# Nanobody Mutations at the Surface of a Head-Tail Connector Protein

The target is a head-tail connector protein from Lactobacillaceae: MTVTASQLMASLNIDESESESTTVNTLISQASDLVKSSVDYNLTDDEYAKYPLFDAAVSSLATALYYDRSLSSGMPHAVTIMITHLQARLGGSNGTTVQTE

The starting nanobody, and first lead, is: QVQLVESGGGVVQPGRSLRLSCAASGFSFLFIPMGWYRQAPGKQRELVASINSITGRTNYADSVKGRFTISRDNSKNTMYLQMNSLKPEDTAVYYCATRAFDGRSGLVGDHWGQGTQVTVSS

Co-folded model of the target and the binder:
């Protein structure tokens, strides 16, 4: 994952603070988990790092979560499009499954 | 708390059809992925079919392709499995499962229903 809280906060004009950086880092992690769960949760970070579209999807989703934590307006359309393309390039059939144990 | 409730199981003759339903509920949850799994006696639980609730992309086990169809009703958070041309080897407990996300806490975890029995025999 190459998306950083500092870069995202700078692009959004959010003043740096320990509490805002912690919050934004959490949202980036949550966005990453959500995108991976829609593409292939079992792929490694190294595998996702080959695709700048993954970083774009994570950044866009983290931004949406920052302004609307419940996604009350639904998943942003641009994120859905990016996930669809990532599925076409990376999506193994088993990557959208719940792990058994 | 995320809750999954299966219904629609039963005993049927080979060649007949059944339709399973899985209703998912939970405050402010996204359910990604959603899927049907089955476990026959003495065997490991296996994936039958899955659907991505965001993109609608589906995946099927080779043993059920062409016979089973997974679908989702976006307005009800309900997932269905249409099972046609049932065979005795489809006999199993069928579970729905999902990975749930909450916009406040993120990944909530993997959740499983209680299961519904499907028995195909003459």
């Amino acid at each position: 994952m190459t998306v950083t809280a500092s870069q995202l906060m700078a692009s959004l004009n959010i003043d740096e603070s320990e509490s805002e950086s912690t919050t934004v880092n959490t949202l980036i992690s949550q966005a990453s988990d959500l995108v991976k769960s829609s593409v292939d949760y079992n792929l490694t970070d190294d595998e996702y790092a080959k695709y700048p579209l993954f970083d774009a999807a994570v950044s866009s989703l983290a931004t949406a979560l920052y302004y609307d934590r419940s996604l009350s307006s639904g998943m942003p359309h641009a994120v859905t499009i990016m996930i669809t393309h990532l599925q076409a390039r990376l999506g193994g059939s088993n990557g959208t499954t719940v792990q058994t144990e | 708390q995320v809750q999954l409730v299966e219904s629609g199981g039963g005993v049927v003759q080979p060649g007949r059809s059944l339709r399973l339903s899985c209703a998912a509920s939970g405050f402010s949850f996204l359910f990604i992925p959603m899927g049907w799994y089955r476990q026959a006696p003495g065997k490991q639980r296996e994936l039958v079919a899955s659907i991505n609730s965001i993109t609608g992309r589906t995946n099927y086990a080779d043993s059920v392709k062409g016979r089973f169809t997974i679908s989702r009703d976006n307005s009800k958070n309900t997932m269905y499995l249409q099972m046609n041309s049932l065979k005795p080897e489809d006999t199993a407990v069928y579970y729905c499962a999902t990975r749930a996300f909450d916009g406040r806490s993120g990944l909530v975890g993997d959740h499983w229903g209680q299961g519904t029995q499907v028995t195909v025999s003459s």

The site combines helical target residues, including L34, S37, S38 and Q87, a loop around L71, and a C-terminal stretch around T96 and V98. Numbering is sequential along each chain, and residues belong to the nanobody unless assigned to the target. All structures and binding outcomes here are predicted rather than measured.

## 1. I54T and N59I

The I54T/N59I mutant is predicted to be strongly affinity-reducing. In the current lead's CDR2, I54 meets target M75 and N59 meets target S93. The mutant has no reliable pose, so losing a hydrophobic contact with methionine is only a possible cause.

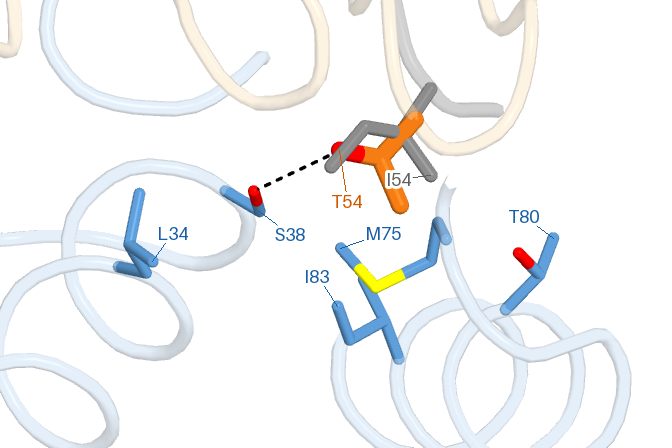
I54T near target M75 and I83, with the old side chain gray, the new orange and target residues blue. Here and below, any dashes link polar atoms that lie close in one sampled model; the text goes by what most predictions agree on, which may be fewer bonds.

## 2. L30F and F101W

The L30F/F101W change helps predicted binding, and this design becomes the current lead. In CDR1, L30 only grazes target L34 and L71, whereas F30 rests against target L71 and M75. In CDR3, W101 keeps target L34, trades target D33 and S37 for Q30, L65 and L71, and hydrogen-bonds to the target Q30 backbone. Both larger side chains plausibly cover this hydrophobic patch better.

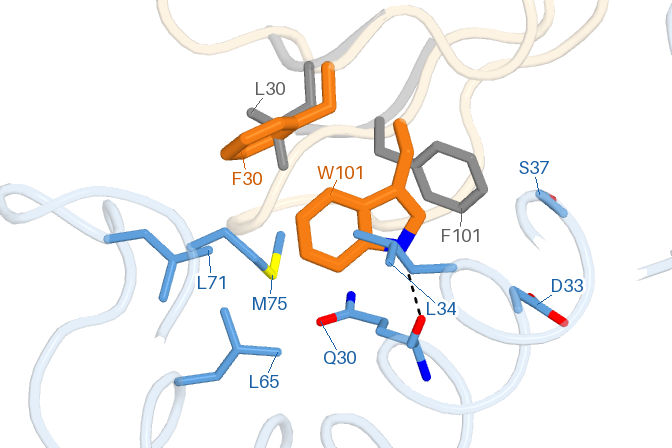
F101W and L30F among target Q30, L34, L65, L71 and M75.

## 3. R57Y and A97V

Introducing R57Y and A97V sharply lowers predicted affinity. In the current lead, R57 touches target Q87 and bonds to the target G92 backbone, while A97 meets target V98. Branched valine may crowd that contact, but no dependable pose emerges to show it.

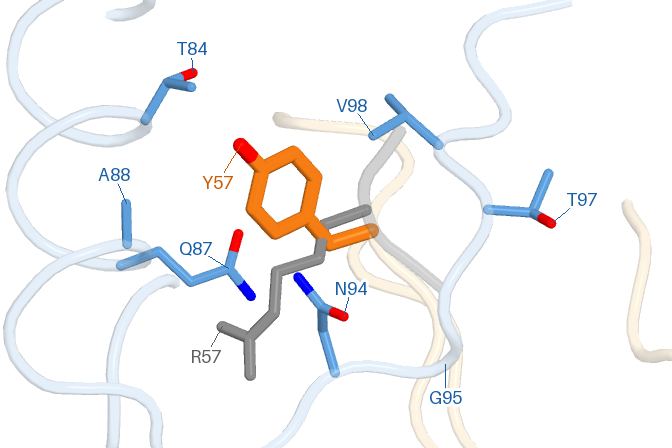
R57Y near target T84, Q87 and A88.

## 4. A97M and W101D

The A97M/W101D mutant is computed to be strongly affinity-reducing. It cannot be placed with confidence. Aspartate would put a charge among the target leucines that W101 covers, and methionine may be too large beside target V98.

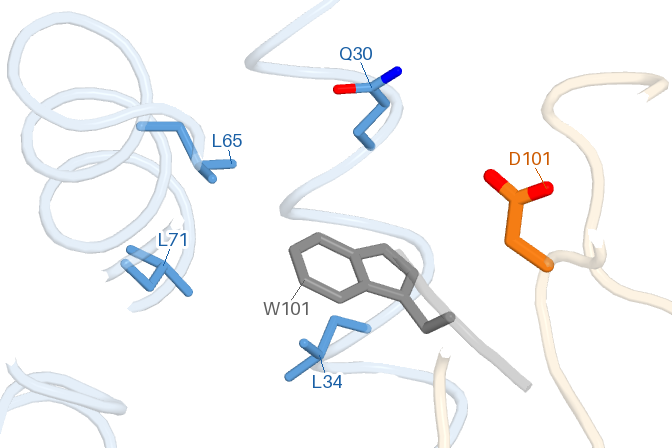
W101D laid onto the earlier pose, with target L34, L65 and L71.

## 5. P33I and L107R

The P33I/L107R change helps modelled binding, and both mutations are carried forward. I33 retains proline's contacts with target T96 and T97 and adds target G95, while S50 and N52 gain hydrogen bonds to this stretch's backbone. R107 gives up leucine's contacts with target D33 and Y41; F30 also loses target L71, and W101 loses target Q30. A firmer hold on the C-terminal stretch may outweigh these losses.

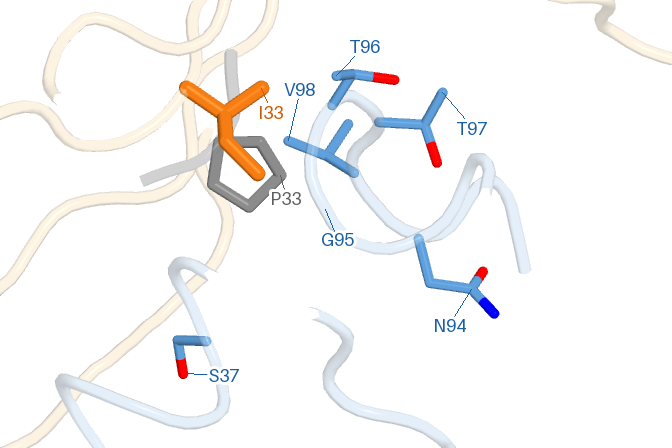
P33I beside target G95, T96 and T97.

## 6. S53F, R57F and T58I

Introducing S53F, R57F and T58I leaves predicted affinity about the same, and the current lead stands. F57 keeps target T96 but loses target Q87 and arginine's bonds to the target G91 and G92 backbone, suggesting those bonds are dispensable. R99 gains target S37, while positions 53 and 58 make no lasting contact.

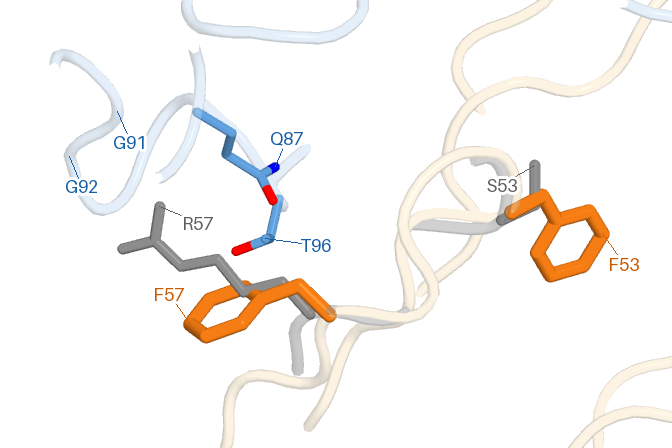
R57F and S53F with target Q87, G91, G92 and T96.

## 7. R57F, R104S and G109S

The R57F/R104S/G109S mutant is predicted to be affinity-reducing. F57 lies against target T84, Q87 and A88, without arginine's backbone bonds or its contact with target T96. Positions 104 and 109 have no stable contact before or after, so the cause remains unclear.

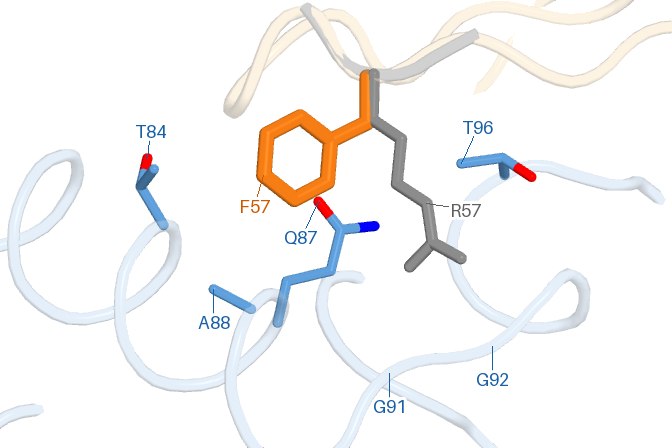
R57F beside target T84, Q87 and A88.

## 8. I32L and A97L

The I32L/A97L change hurts predicted binding. I32 sits against target L34, S37 and S38, which leucine only brushes, suggesting that shape matters here. L97 still meets target V98, but hydrogen bonds from S105 to target Q30 and from D110 to target Q99 disappear.

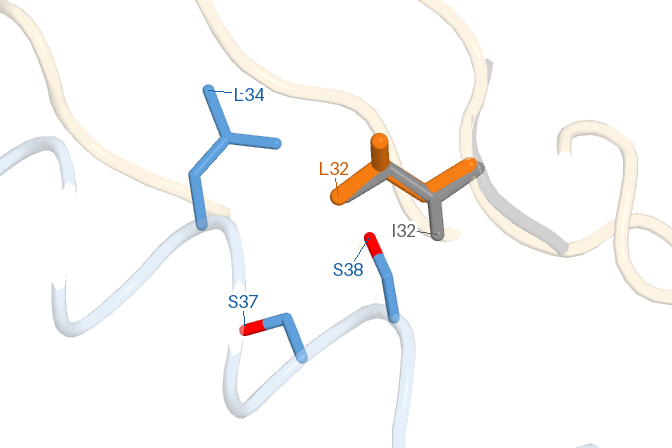
I32L facing target L34, S37 and S38.

## 9. I32A, R57G and G106E

Introducing I32A, R57G and G106E greatly lowers expected affinity. No credible pose remains. Truncating I32 and R57 removes side chains that meet target L34 and Q87, respectively, while glutamate adds bulk and charge where G106 skims target Q30. Any of these could contribute.

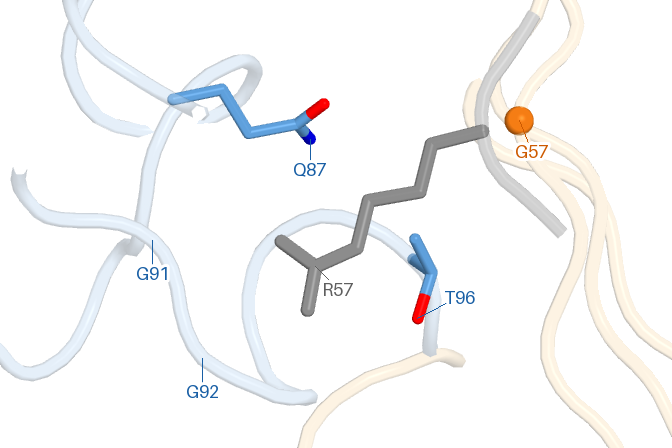
R57G laid onto the earlier pose, with target Q87, G91, G92 and T96.

## 10. S50D, R99S and G103D

The S50D/R99S/G103D mutant is modelled as affinity-reducing. D50 bonds to target N94 instead of the target T96 backbone, and S99 loses arginine's contact with target Y41. Y37 and N52 also lose their bonds to the target's C-terminal backbone. New contacts, including those of D103 with target R69 and S70, apparently fail to compensate.

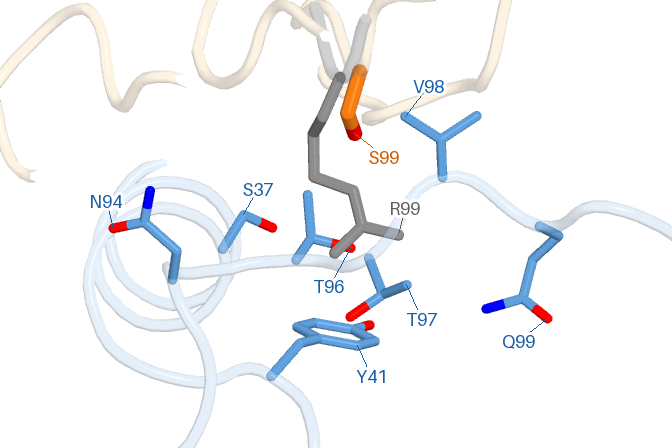
R99S near target Y41, T96 and V98.

## 11. F29G, S53F and R57F

The F29G/S53F/R57F change helps predicted binding and gives a new lead. F57 keeps only target Q87, and positions 29 and 53 make no persistent contact, but F30 gains target L34, L71 and G74. Glycine may let the neighbouring ring settle, although design 6, which shares the other two mutations, also carries T58I and so does not isolate F29G.

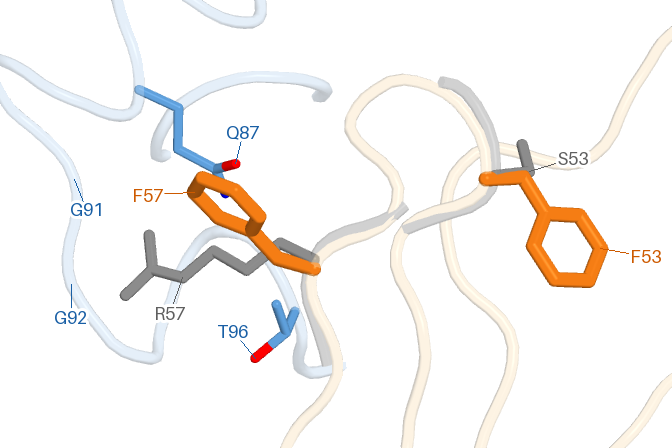
R57F and S53F with target Q87, G91, G92 and T96.

## 12. I33R, F57R and S105G

Introducing I33R, F57R and S105G lowers computed affinity. I33 spans target T96 to V98; R33 keeps only target T97 and bonds to the backbone of target S37, S38 and V39. S50 loses its bond to target T96, and G105 lacks serine's backbone bond to target Q30. Position 57 still meets target Q87. The new polar contacts seem a poor substitute for isoleucine's fit.

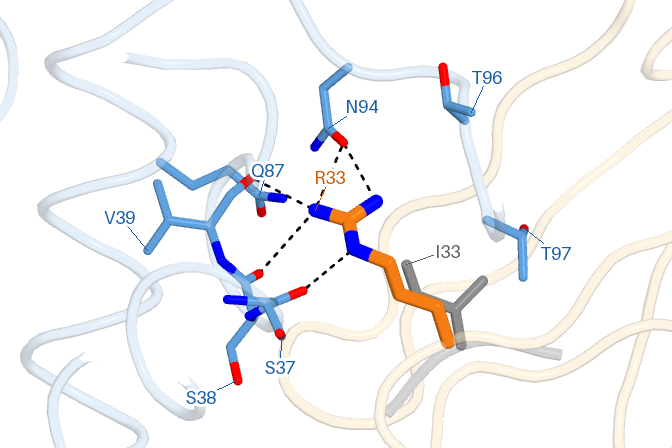
I33R with target S37, S38, V39, T96 and T97.

## 13. N59L and W101V

The N59L/W101V mutant is predicted to be strongly affinity-reducing. It yields no trustworthy pose. N59 hardly engages the target, whereas W101 covers target L34, L65, S70 and L71, so losing the ring is the likelier, though unproven, cause.

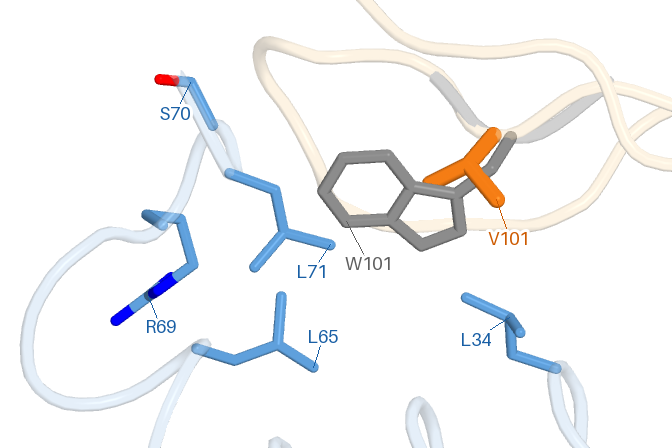
W101V among target L34, L65, S70 and L71.

## 14. I32H and T98I

The I32H/T98I change badly hurts modelled binding. H32 keeps target L34 but replaces packing against target S37 and S38 with hydrogen bonds. Position 98 only grazes target V98 either way. Burying polar histidine may cost more than its bonds return.

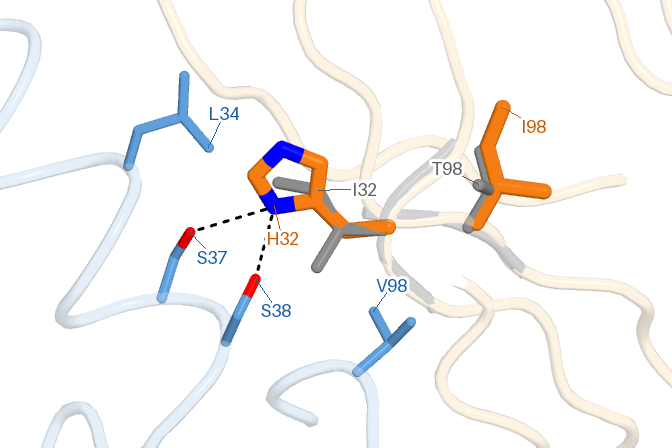
I32H and T98I with target L34, S37, S38 and V98.

## 15. R99Q and D110K

Introducing R99Q and D110K roughly preserves predicted affinity, and neither is kept. Glutamine retains arginine's bond to the target S37 backbone and adds one to target Q99, but loses packing on target S37 and Y41. K110 keeps target V98 and adds target Q99, while W112 loses target V98. Neither original charge appears essential.

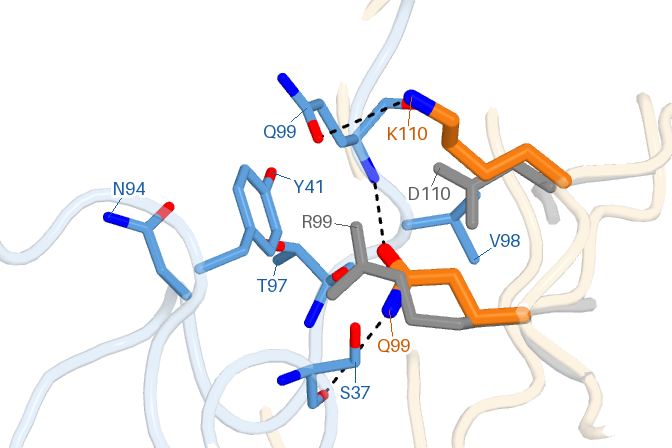
R99Q and D110K near target S37, Y41, V98 and Q99.

## 16. T55H, N59Q and V108H

The T55H/N59Q/V108H mutant is computed to be strongly affinity-reducing. H55 loses threonine's contact with target I83 and its bond to target Q87, bonding instead to the target S38 backbone. Q59 gains a bond to target T96. H108 keeps valine's contacts with target L34 and S37 and bonds to target D33 and S37. The extra bonds may not repay fitting larger polar groups here.

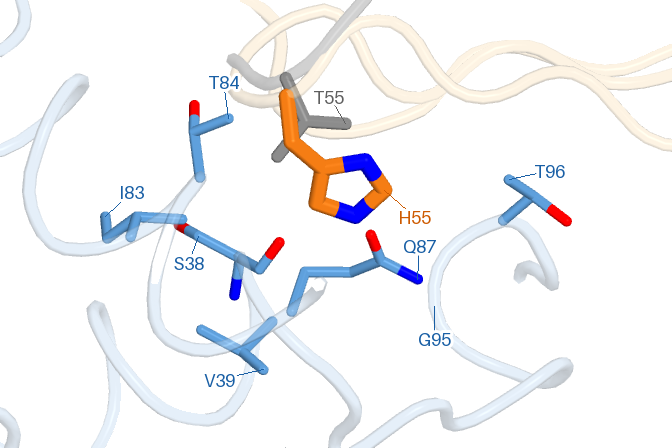
T55H near target S38, I83, T84 and Q87.

## 17. F31I, T58I and R104S

The F31I/T58I/R104S change helps predicted binding, and this design becomes the current lead. None of these positions touches the target consistently before or after, so the contacts do not explain the gain.

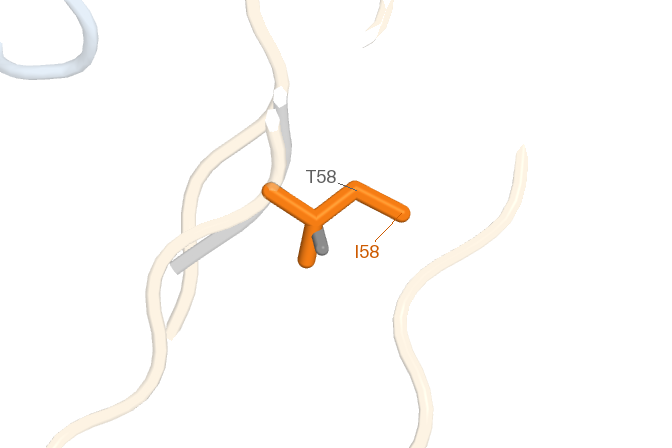
T58I, with no target residue close enough to draw.

## 18. I33R, W101F and V108I

Introducing I33R, W101F and V108I lowers expected affinity. R33 leaves target T96 to V98 for a bond to the target S37 backbone, and L47 and S50 lose contacts with the same C-terminal stretch. F101 keeps target L34 and L71 but no longer reaches target L65 or S70, while I108 exchanges target S37 for D33. Reduced coverage of both regions may explain the decline.

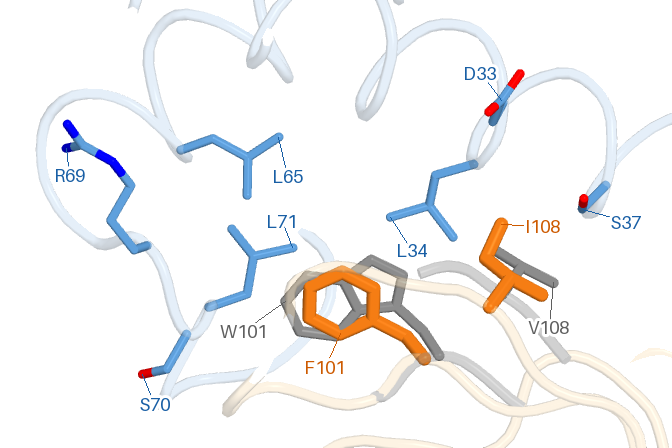
W101F and V108I with target D33, L34, L65 and L71.

## The resulting interface

Design 17 is the best overall, with far better predicted binding than the start. It carries F29G, L30F, F31I, P33I, S53F, R57F, T58I, F101W, R104S and L107R.

Its sequence is: QVQLVESGGGVVQPGRSLRLSCAASGFSGFIIIMGWYRQAPGKQRELVASINFITGFINYADSVKGRFTISRDNSKNTMYLQMNSLKPEDTAVYYCATRAWDGSSGRVGDHWGQGTQVTVSS

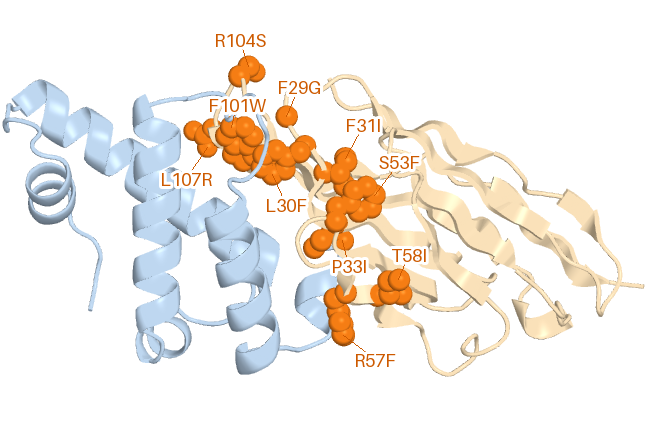
The final complex, with the target pale blue, the nanobody pale orange and mutated side chains as orange spheres.

The predictions favor large aromatics, F30 and W101, over the hydrophobic patch of target L34, L65, L71 and M75, with branched aliphatics, I32 and V108, against target L34 and S37. Along the target's C-terminal stretch, they favor hydrophobic I33, small A97, and hydrogen bonds from Y37, S50 and N52 to the target backbone. Compact T55 suits target I83 and Q87, while position 57 accommodates arginine or phenylalanine, and positions 99 and 110 tolerate a joint change of charge.

Because every design combines mutations, these assignments remain inferences. The predictions disfavor designs that shrink W101, replace I32, enlarge A97, put arginine at 33 or aspartate at 50, or trade close nonpolar packing for extra hydrogen bonds.